A tryptophan on a β-strand, close to a leucine-rich helical stretch, marks this site on acylphosphatase from Teredinibacter turnerae. The binder is a 125-residue nanobody, numbered sequentially along its chain rather than by an antibody scheme. All structures and binding effects described here are computed, not measured.

Target sequence: MIRHYRVRGKVQGVSFRANTRRRARALQLRGWVQNCEDGSVEACASGDESALEEFEQWLGRGPVWARVDSVQAKTLPETLIENEQAQYLLTEFRNLLST

Starting nanobody, the first lead: QVQLQESGGGLVQAGGSLRLSCTTSGFTDDLYYISWFRQAPGEEREFVGEIDWTFGSTRYADSVKGRFTISRDNAKNTFYLQMNSLKTEDTAVYYCARRYLLYYGGSDERYYDPWGQGTQVTVSS

Folding the sequences together gives this model.
């Protein structure tokens, strides 16, 4: 299962990305997390449905210094994994630097 | 087939404004960003900014922040790049491109498909 997330609130500058990566890897999820220009955090995760449910509950709480106001989620088609570039992106969960 | 077409380019004086359009056709879902790039002669394509079709979020390169705004007109399947306070260094061919939500953003052209054909913007002093 593949899901995309947009997390809003006080979620940048509070170690949100580092803790998201740590939690995702503990749940054996693949994907990435990055900061966005609007102050939100964006993530994409792939793995077991039950692991994704735990991950989403954690995103709703965040690390100690974060305030999570909302988590928007979208399920992506599994056919996107068949793409070679997608397989490369989903080898391990990554903390991406914002640009 | 999924297609993008840019329009609205032209010649403008420095300090002026211009609005580019990216018209979409053949899209069957909302799981993507529309991104703008530009390429000056002899240079690589440079990321300008993007808009998330799904969530409506925008992101901009540092070089254009506060001057450029990306927006969407759902009724016409059209995305806009509003360019204000134009400088001679903004002279380039401007492209729009699609990126699926699975791929993270940035300057890596491999994550964008399809691309528009481009529209020329020329800023004179």
């Amino acid at each position: 299962m593949i899901r995309h997330y947009r997390v809003r609130g006080k979620v940048q500058g509070v170690s949100f990305r580092a803790n998201t990566r740590r939690r995702a890897r503990a749940l054996q999820l693949r994907g990435w997390v990055q900061n966005c220009e609007d102050g939100s955090v964006e993530a994409c995760a792939s793995g077991d449905e039950s692991a994704l449910e735990e991950f989403e509950q954690w995103l709703g709480r965040g690390p100690v210094w974060a305030r999570v106001d909302s988590v928007q989620a979208k399920t992506l088609p599994e056919t996107l994994i068949e793409n070679e570039q997608a397989q490369y992106l989903l080898t391990e969960f990554r903390n991406l630097l914002s640009t | 087939q999924v297609q993008l077409q840019e329009s609205g380019g032209g010649l403008v004086q420095a300090g002026g404004s211009l609005r580019l359009s990216c018209t979409t056709s053949g899209f069957t879902d909302d799981l993507y960003y529309i991104s703008w790039f530009r390429q000056a002669p002899g240079e690589e394509r440079e990321f300008v900014g993007e808009i998330d079709w799904t969530f409506g979020s925008t992101r901009y390169a540092d070089s254009v922040k506060g001057r450029f705004t990306i927006s969407r007109d759902n009724a016409k399947n059209t995305f806009y790049l509003q360019m204000n306070s134009l400088k001679t260094e903004d002279t380039a061919v401007y492209y729009c491109a699609r990126r699926y939500l699975l791929y993270y953003g940035g300057s890596d052209e491999r994550y964008y498909d399809p691309w528009g054909q481009g529209t020329q913007v020329t800023v004179s002093s």

## Position 103

What happens on changing the binder's tyrosine 103 to leucine? The substitution is predicted to be damaging. In CDR3, Tyr103 hydrogen-bonds to target Asn83 and lies against helical Gln85, Ala86 and Leu89. Leucine has neither the hydroxyl nor the broad ring, a plausible cause, though the mutant cannot be placed reliably. The starting design remains the current lead.

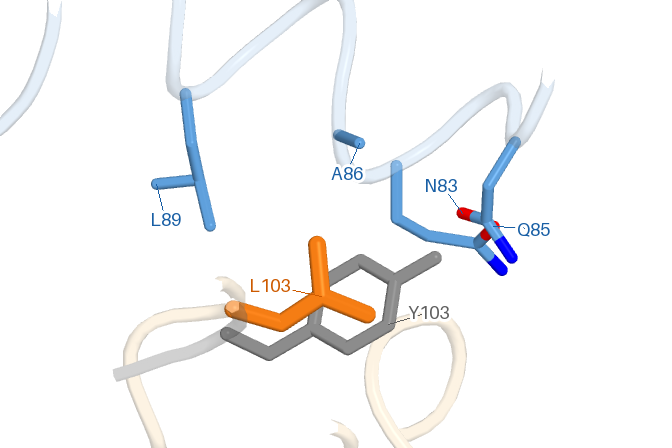
Tyrosine 103 to leucine, with the old side chain gray, the new one orange, and target Asn83, Gln85, Ala86 and Leu89 blue. The close-ups each come from a single predicted structure, whose polar contacts are dashed; the text follows the consensus of the predictions, so the two can differ.

## Positions 102 and 110

How does CDR3 take leucine 102 to alanine together with arginine 110 to lysine? The pair is expected to reduce affinity and is dropped. Binder Leu102 nestles among target Leu80, Ala86 and Leu90, its backbone hydrogen-bonded to Trp32, while binder Arg110 rests on target Gln85. Alanine probably underfills that hydrophobic patch, but the mutant's binding geometry is uncertain and neither substitution is isolated.

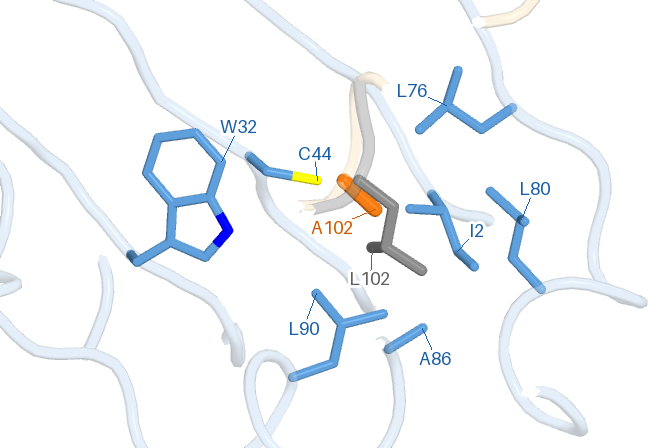
Leucine 102 to alanine, near target Trp32, Leu80, Ala86 and Leu90.

## Position 111

What about tyrosine 111 to phenylalanine, also in CDR3? This is predicted to be advantageous, and the mutant becomes the current lead. Tyrosine leans on target Gln85, whereas phenylalanine only grazes it. Binder Asp52 also loses its salt bridge to target Arg6, and binder Tyr103 its packing with target Gln85 and Ala86. These contacts do not explain the gain.

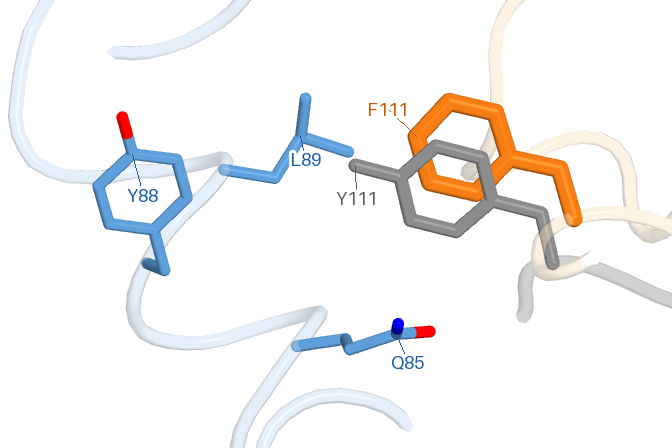
Tyrosine 111 to phenylalanine, beside target Gln85, Tyr88 and Leu89.

## Position 55

Does changing phenylalanine 55 to tyrosine in CDR2 matter? Predicted affinity hardly moves, so the lead keeps phenylalanine. The old ring touches target Gln72. Tyrosine also reaches Arg6 and His4, hydrogen-bonding to the histidine's side chain and backbone. Meanwhile binder Ser57 loses its hydrogen bond to target Arg8, which may offset the new contacts.

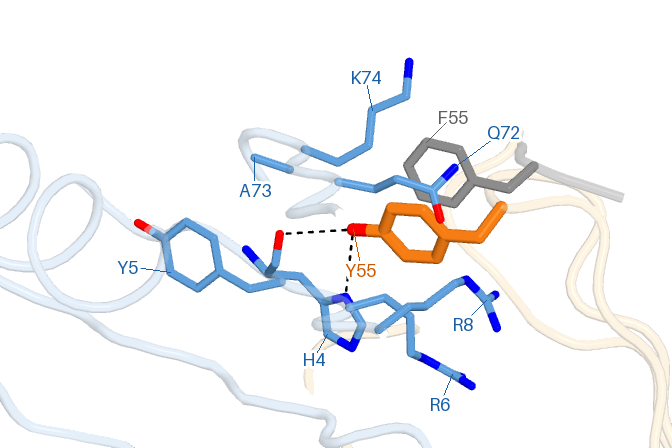
Phenylalanine 55 to tyrosine, with target His4, Arg6, Arg8 and Gln72.

## Position 104

What follows from tyrosine 104 to proline in CDR3? It is expected to enhance affinity and is carried forward. Both rings sit against target Trp32, Leu89 and Leu96. Binder Tyr103 regains target Gln85 and Ala86, while binder Leu102 slips off target Leu90. Proline restricts the backbone and may settle the loop favorably in this background.

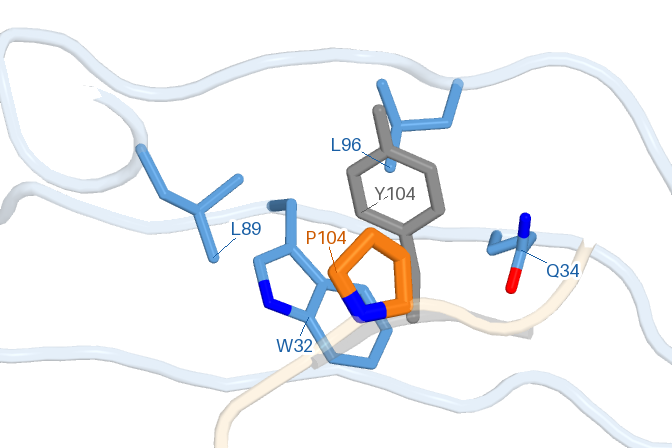
Tyrosine 104 to proline, against target Trp32, Leu89 and Leu96.

## Positions 52 and 55

How does CDR2 respond to aspartate 52 to valine plus phenylalanine 55 to tyrosine? The combination is predicted to be advantageous, and both enter the current lead. Binder Tyr55 again hydrogen-bonds to target His4 and now spreads over His4, Arg6, Gln72 and Lys74. Position 52 only brushes target Arg6 with either residue. Since tyrosine alone made little difference earlier, the benefit may come from valine, the pairing or the changed background.

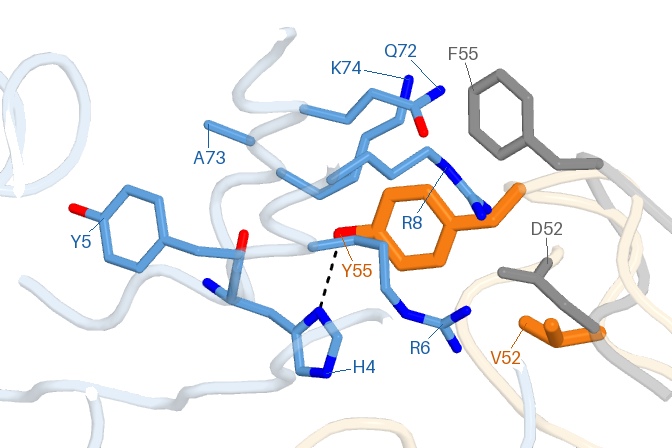
Aspartate 52 to valine and phenylalanine 55 to tyrosine, near target His4, Arg6, Gln72 and Lys74.

## Positions 55 and 102

What comes of tyrosine 55 to phenylalanine with leucine 102 to isoleucine? Affinity is expected to fall sharply, and the lead stands. Binder Phe55 gives up the hydrogen bonds to target His4 and retains only Gln72. Binder Ile102 keeps target Leu80 and the backbone bond to Trp32, but trades Ala86 and Leu90 for Ile2 and Leu76. Branching nearer the backbone may fit the helix poorly, although either substitution could contribute.

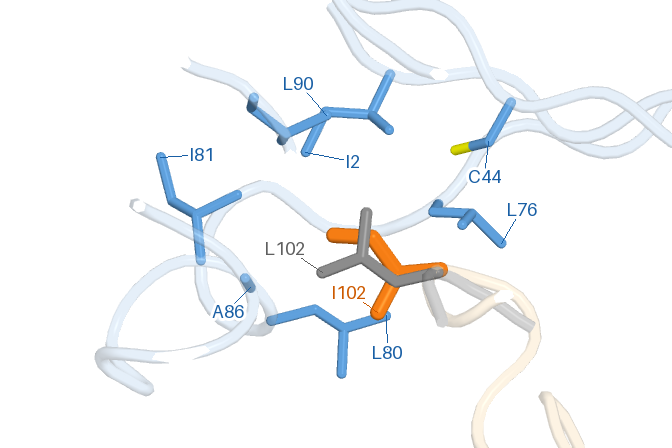
Leucine 102 to isoleucine, among target Ile2, Leu76, Leu80, Ala86 and Leu90.

## Position 110

What is the effect of arginine 110 to threonine? It is predicted to be tolerated, without a gain, and is not kept. Arginine's packing against target Gln85 gives way to hydrogen bonds from threonine's side chain and backbone. The glutamine's amide can both donate and accept such bonds, and the exchange appears roughly even.

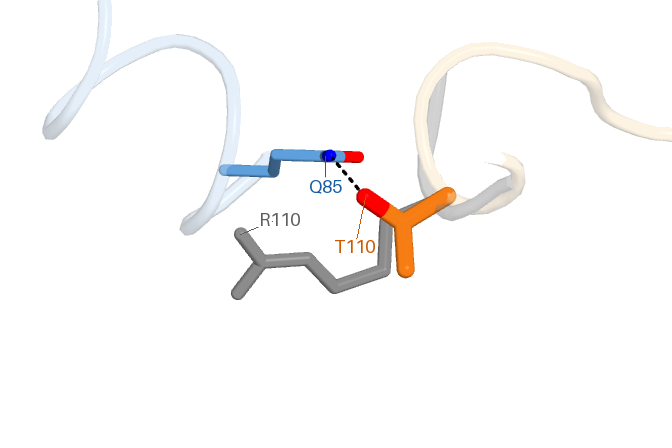
Arginine 110 to threonine, next to target Gln85.

## Positions 57 and 110

How do serine 57 to asparagine and arginine 110 to histidine fare together? They are predicted to be damaging, so neither is adopted. In CDR2, Ser57 hydrogen-bonds to target Arg8, which asparagine scarcely contacts. Binder His110 rests on target Gln85 as arginine does, while binder Tyr33 loses its packing with target Glu42. The missing serine bond is a plausible cause, though it is not tested separately.

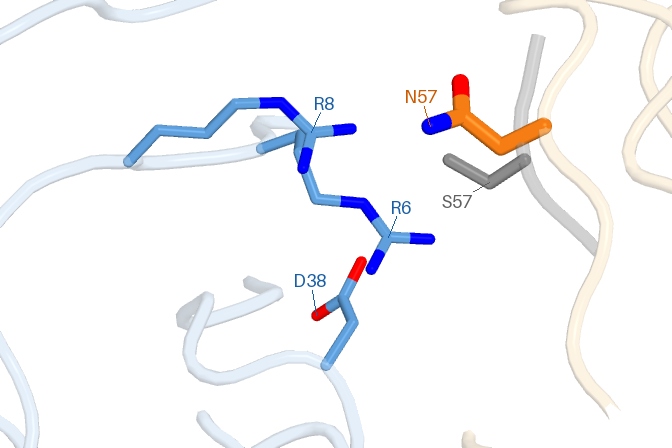
Serine 57 to asparagine, near target Arg6, Arg8 and Asp38.

## Position 105

What does glycine 105 to histidine do in CDR3? It is expected to leave affinity about the same, and glycine stays. The backbone hydrogen bond to target Gln34 persists, and histidine adds packing and hydrogen bonds with Gln34 and Thr99. These may only repay the cost of taking polar groups out of water.

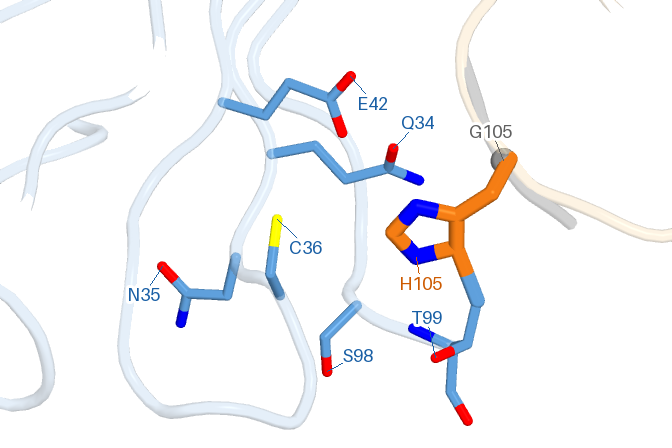
Glycine 105 to histidine, with target Gln34 and Thr99.

## Positions 100 and 104

Where do tyrosine 100 to leucine and proline 104 to tyrosine take the design? These CDR3 substitutions are expected to enhance affinity, and the mutant is now the current lead. Leucine largely gives up the old contact with target Leu80, and binder Tyr104 covers target Trp32, Leu89 and Leu96 as proline does.

The gains lie elsewhere: binder Thr54 hydrogen-bonds to target Lys74, binder Leu102 reaches target Leu89, and the backbone of binder Arg110 bonds to target Gln85. Because proline outranked tyrosine earlier, the preference at 104 may depend on its neighbors, or Leu100 may supply the benefit.

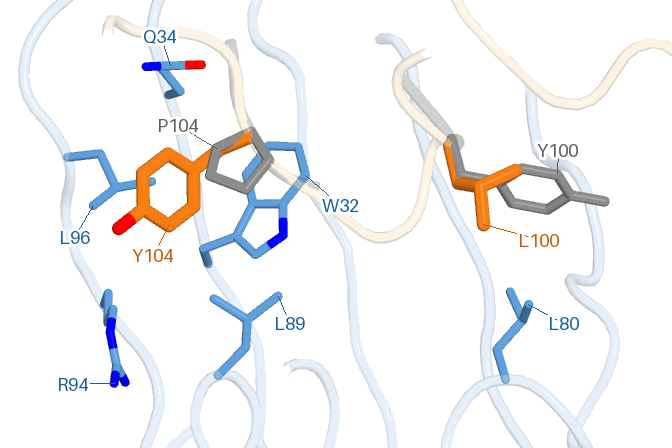
Tyrosine 100 to leucine and proline 104 to tyrosine, with target Trp32, Leu80, Leu89 and Leu96.

## Positions 33 and 104

What if tyrosine 33 to phenylalanine accompanies tyrosine 104 to arginine? The result is predicted to be severely damaging and is discarded. Without its hydroxyl, position 33 in CDR1 loses its hydrogen bonds to target Arg6 and Glu42. Binder Arg104 bonds to target Gln34 and forms a salt bridge with Glu92, but leaves Leu89 and Leu96. The new polar contacts seem unable to cover the combined losses.

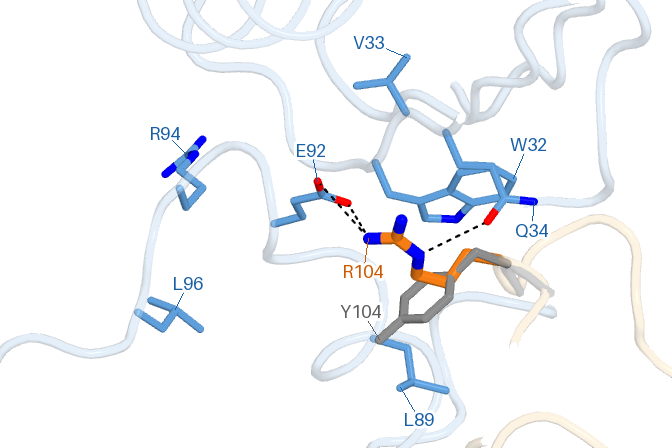
Tyrosine 104 to arginine, among target Trp32, Gln34, Leu89, Glu92 and Leu96.

## Position 104 again

How does tyrosine 104 to histidine compare? It is expected to reduce affinity, so tyrosine remains. Histidine holds on to target Trp32 and Leu96 but not Leu89. Binder Tyr103 also loses target Ala86, and binder Arg110 its backbone bond to target Gln85. A smaller, more polar ring probably suits this hydrophobic surface less well.

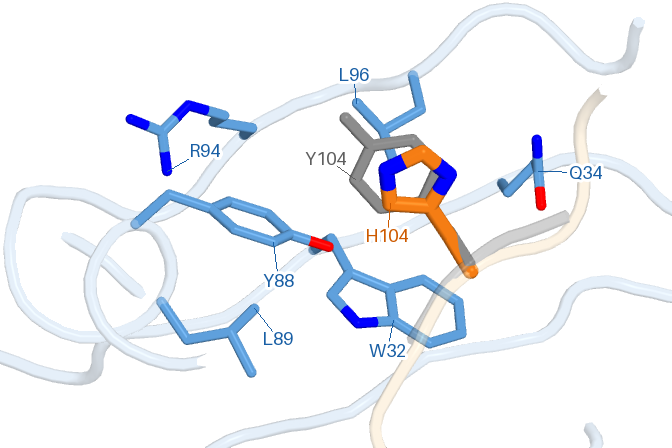
Tyrosine 104 to histidine, beside target Trp32, Leu89 and Leu96.

## Position 110 again

And arginine 110 to glutamine? The substitution is predicted to be tolerated, leaving the current lead in place. Glutamine preserves the packing and backbone bond with target Gln85 and adds a side-chain hydrogen bond. As with threonine, this suggests that positive charge is unnecessary here.

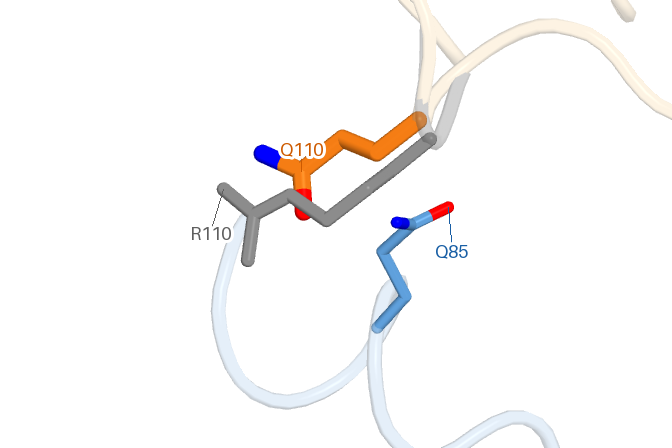
Arginine 110 to glutamine, alongside target Gln85.

## Positions 59 and 104

What results from arginine 59 to proline with tyrosine 104 to phenylalanine? The pair is expected to reduce affinity greatly and is set aside. Binder Phe104 retains target Trp32, Leu89 and Leu96. In CDR2, however, Pro59 nearly loses target Glu37, and Thr54 no longer bonds to target Lys74. The salt bridge from framework Lys65 to target Glu37 also breaks. Proline may distort this region, though a cost from the missing hydroxyl at 104 cannot be excluded.

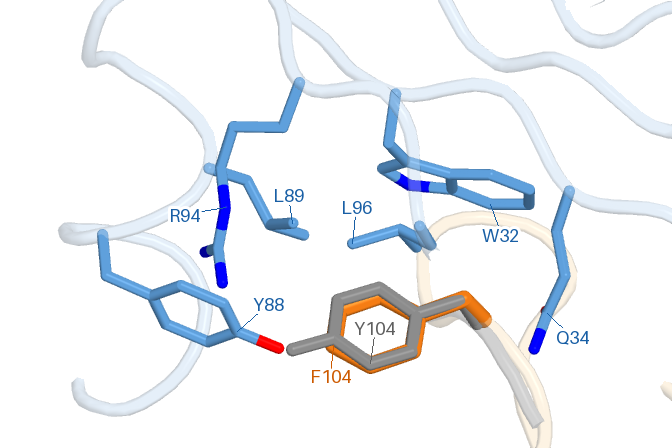
Tyrosine 104 to phenylalanine, facing target Trp32, Leu89 and Leu96.

## Positions 33 and 104 again

How does the binder take tyrosine 33 to lysine with tyrosine 104 to leucine? The change is predicted to be highly damaging, and the lead is unchanged. No dependable model of the complex emerges. Lysine would put a positive charge near target Arg6, where tyrosine bonds to both Arg6 and Glu42, and leucine may fit differently against target Trp32. Their shares of the loss are unknown.

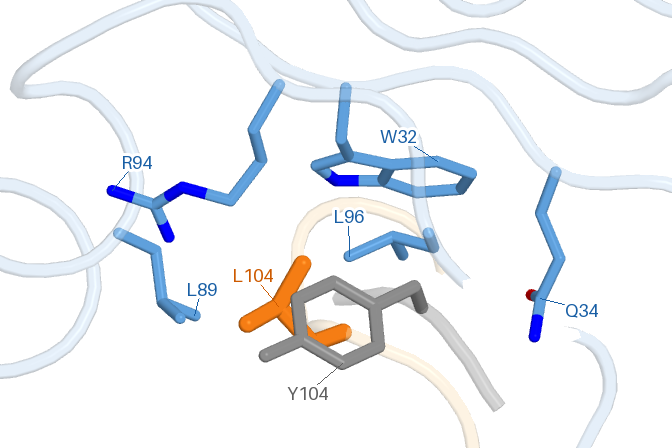
Tyrosine 104 to leucine, near target Trp32, Leu89 and Leu96.

## What the target wants

The best design is predicted to bind far better than the start. It carries aspartate 52 to valine, phenylalanine 55 to tyrosine, tyrosine 100 to leucine and tyrosine 111 to phenylalanine.

Its sequence: QVQLQESGGGLVQAGGSLRLSCTTSGFTDDLYYISWFRQAPGEEREFVGEIVWTYGSTRYADSVKGRFTISRDNAKNTFYLQMNSLKTEDTAVYYCARRLLLYYGGSDERFYDPWGQGTQVTVSS

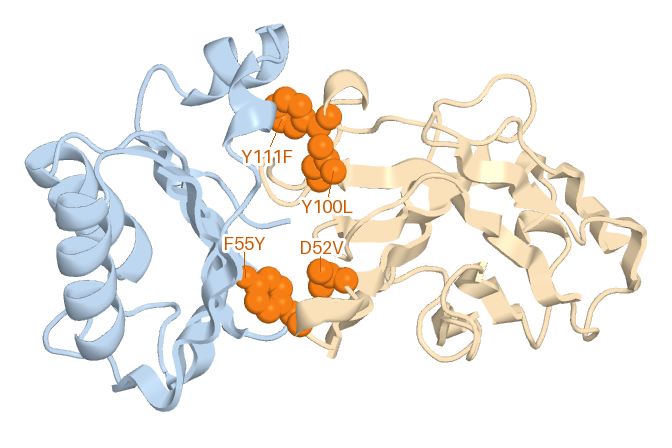
The final complex, with the target pale blue, the binder pale orange and side chains that differ from the start as orange spheres.

The predictions favor a hydrophobic CDR3 over the target's Trp32 and helical leucines. That means leucine at binder position 102, tyrosine at 103 to reach target Asn83, and a ring at 104 that covers target Trp32, Leu89 and Leu96, with tyrosine or proline serving in different backgrounds. Phenylalanine is preferred to tyrosine at 111.

Along the target's polar strands, they favor hydroxyl groups: binder Tyr33 for target Arg6 and Glu42, binder Ser57 for target Arg8, and binder Tyr55, accompanied by Val52, for target His4. Position 110 accepts threonine or glutamine and 105 accepts histidine, but extra hydrogen bonds there bring no predicted gain.

The predictions argue against leucine at 103 and histidine at 104. On the evidence of paired substitutions only, they also discourage replacing the binder's Tyr33, Ser57 or Leu102, and placing proline at 59 or arginine or leucine at 104.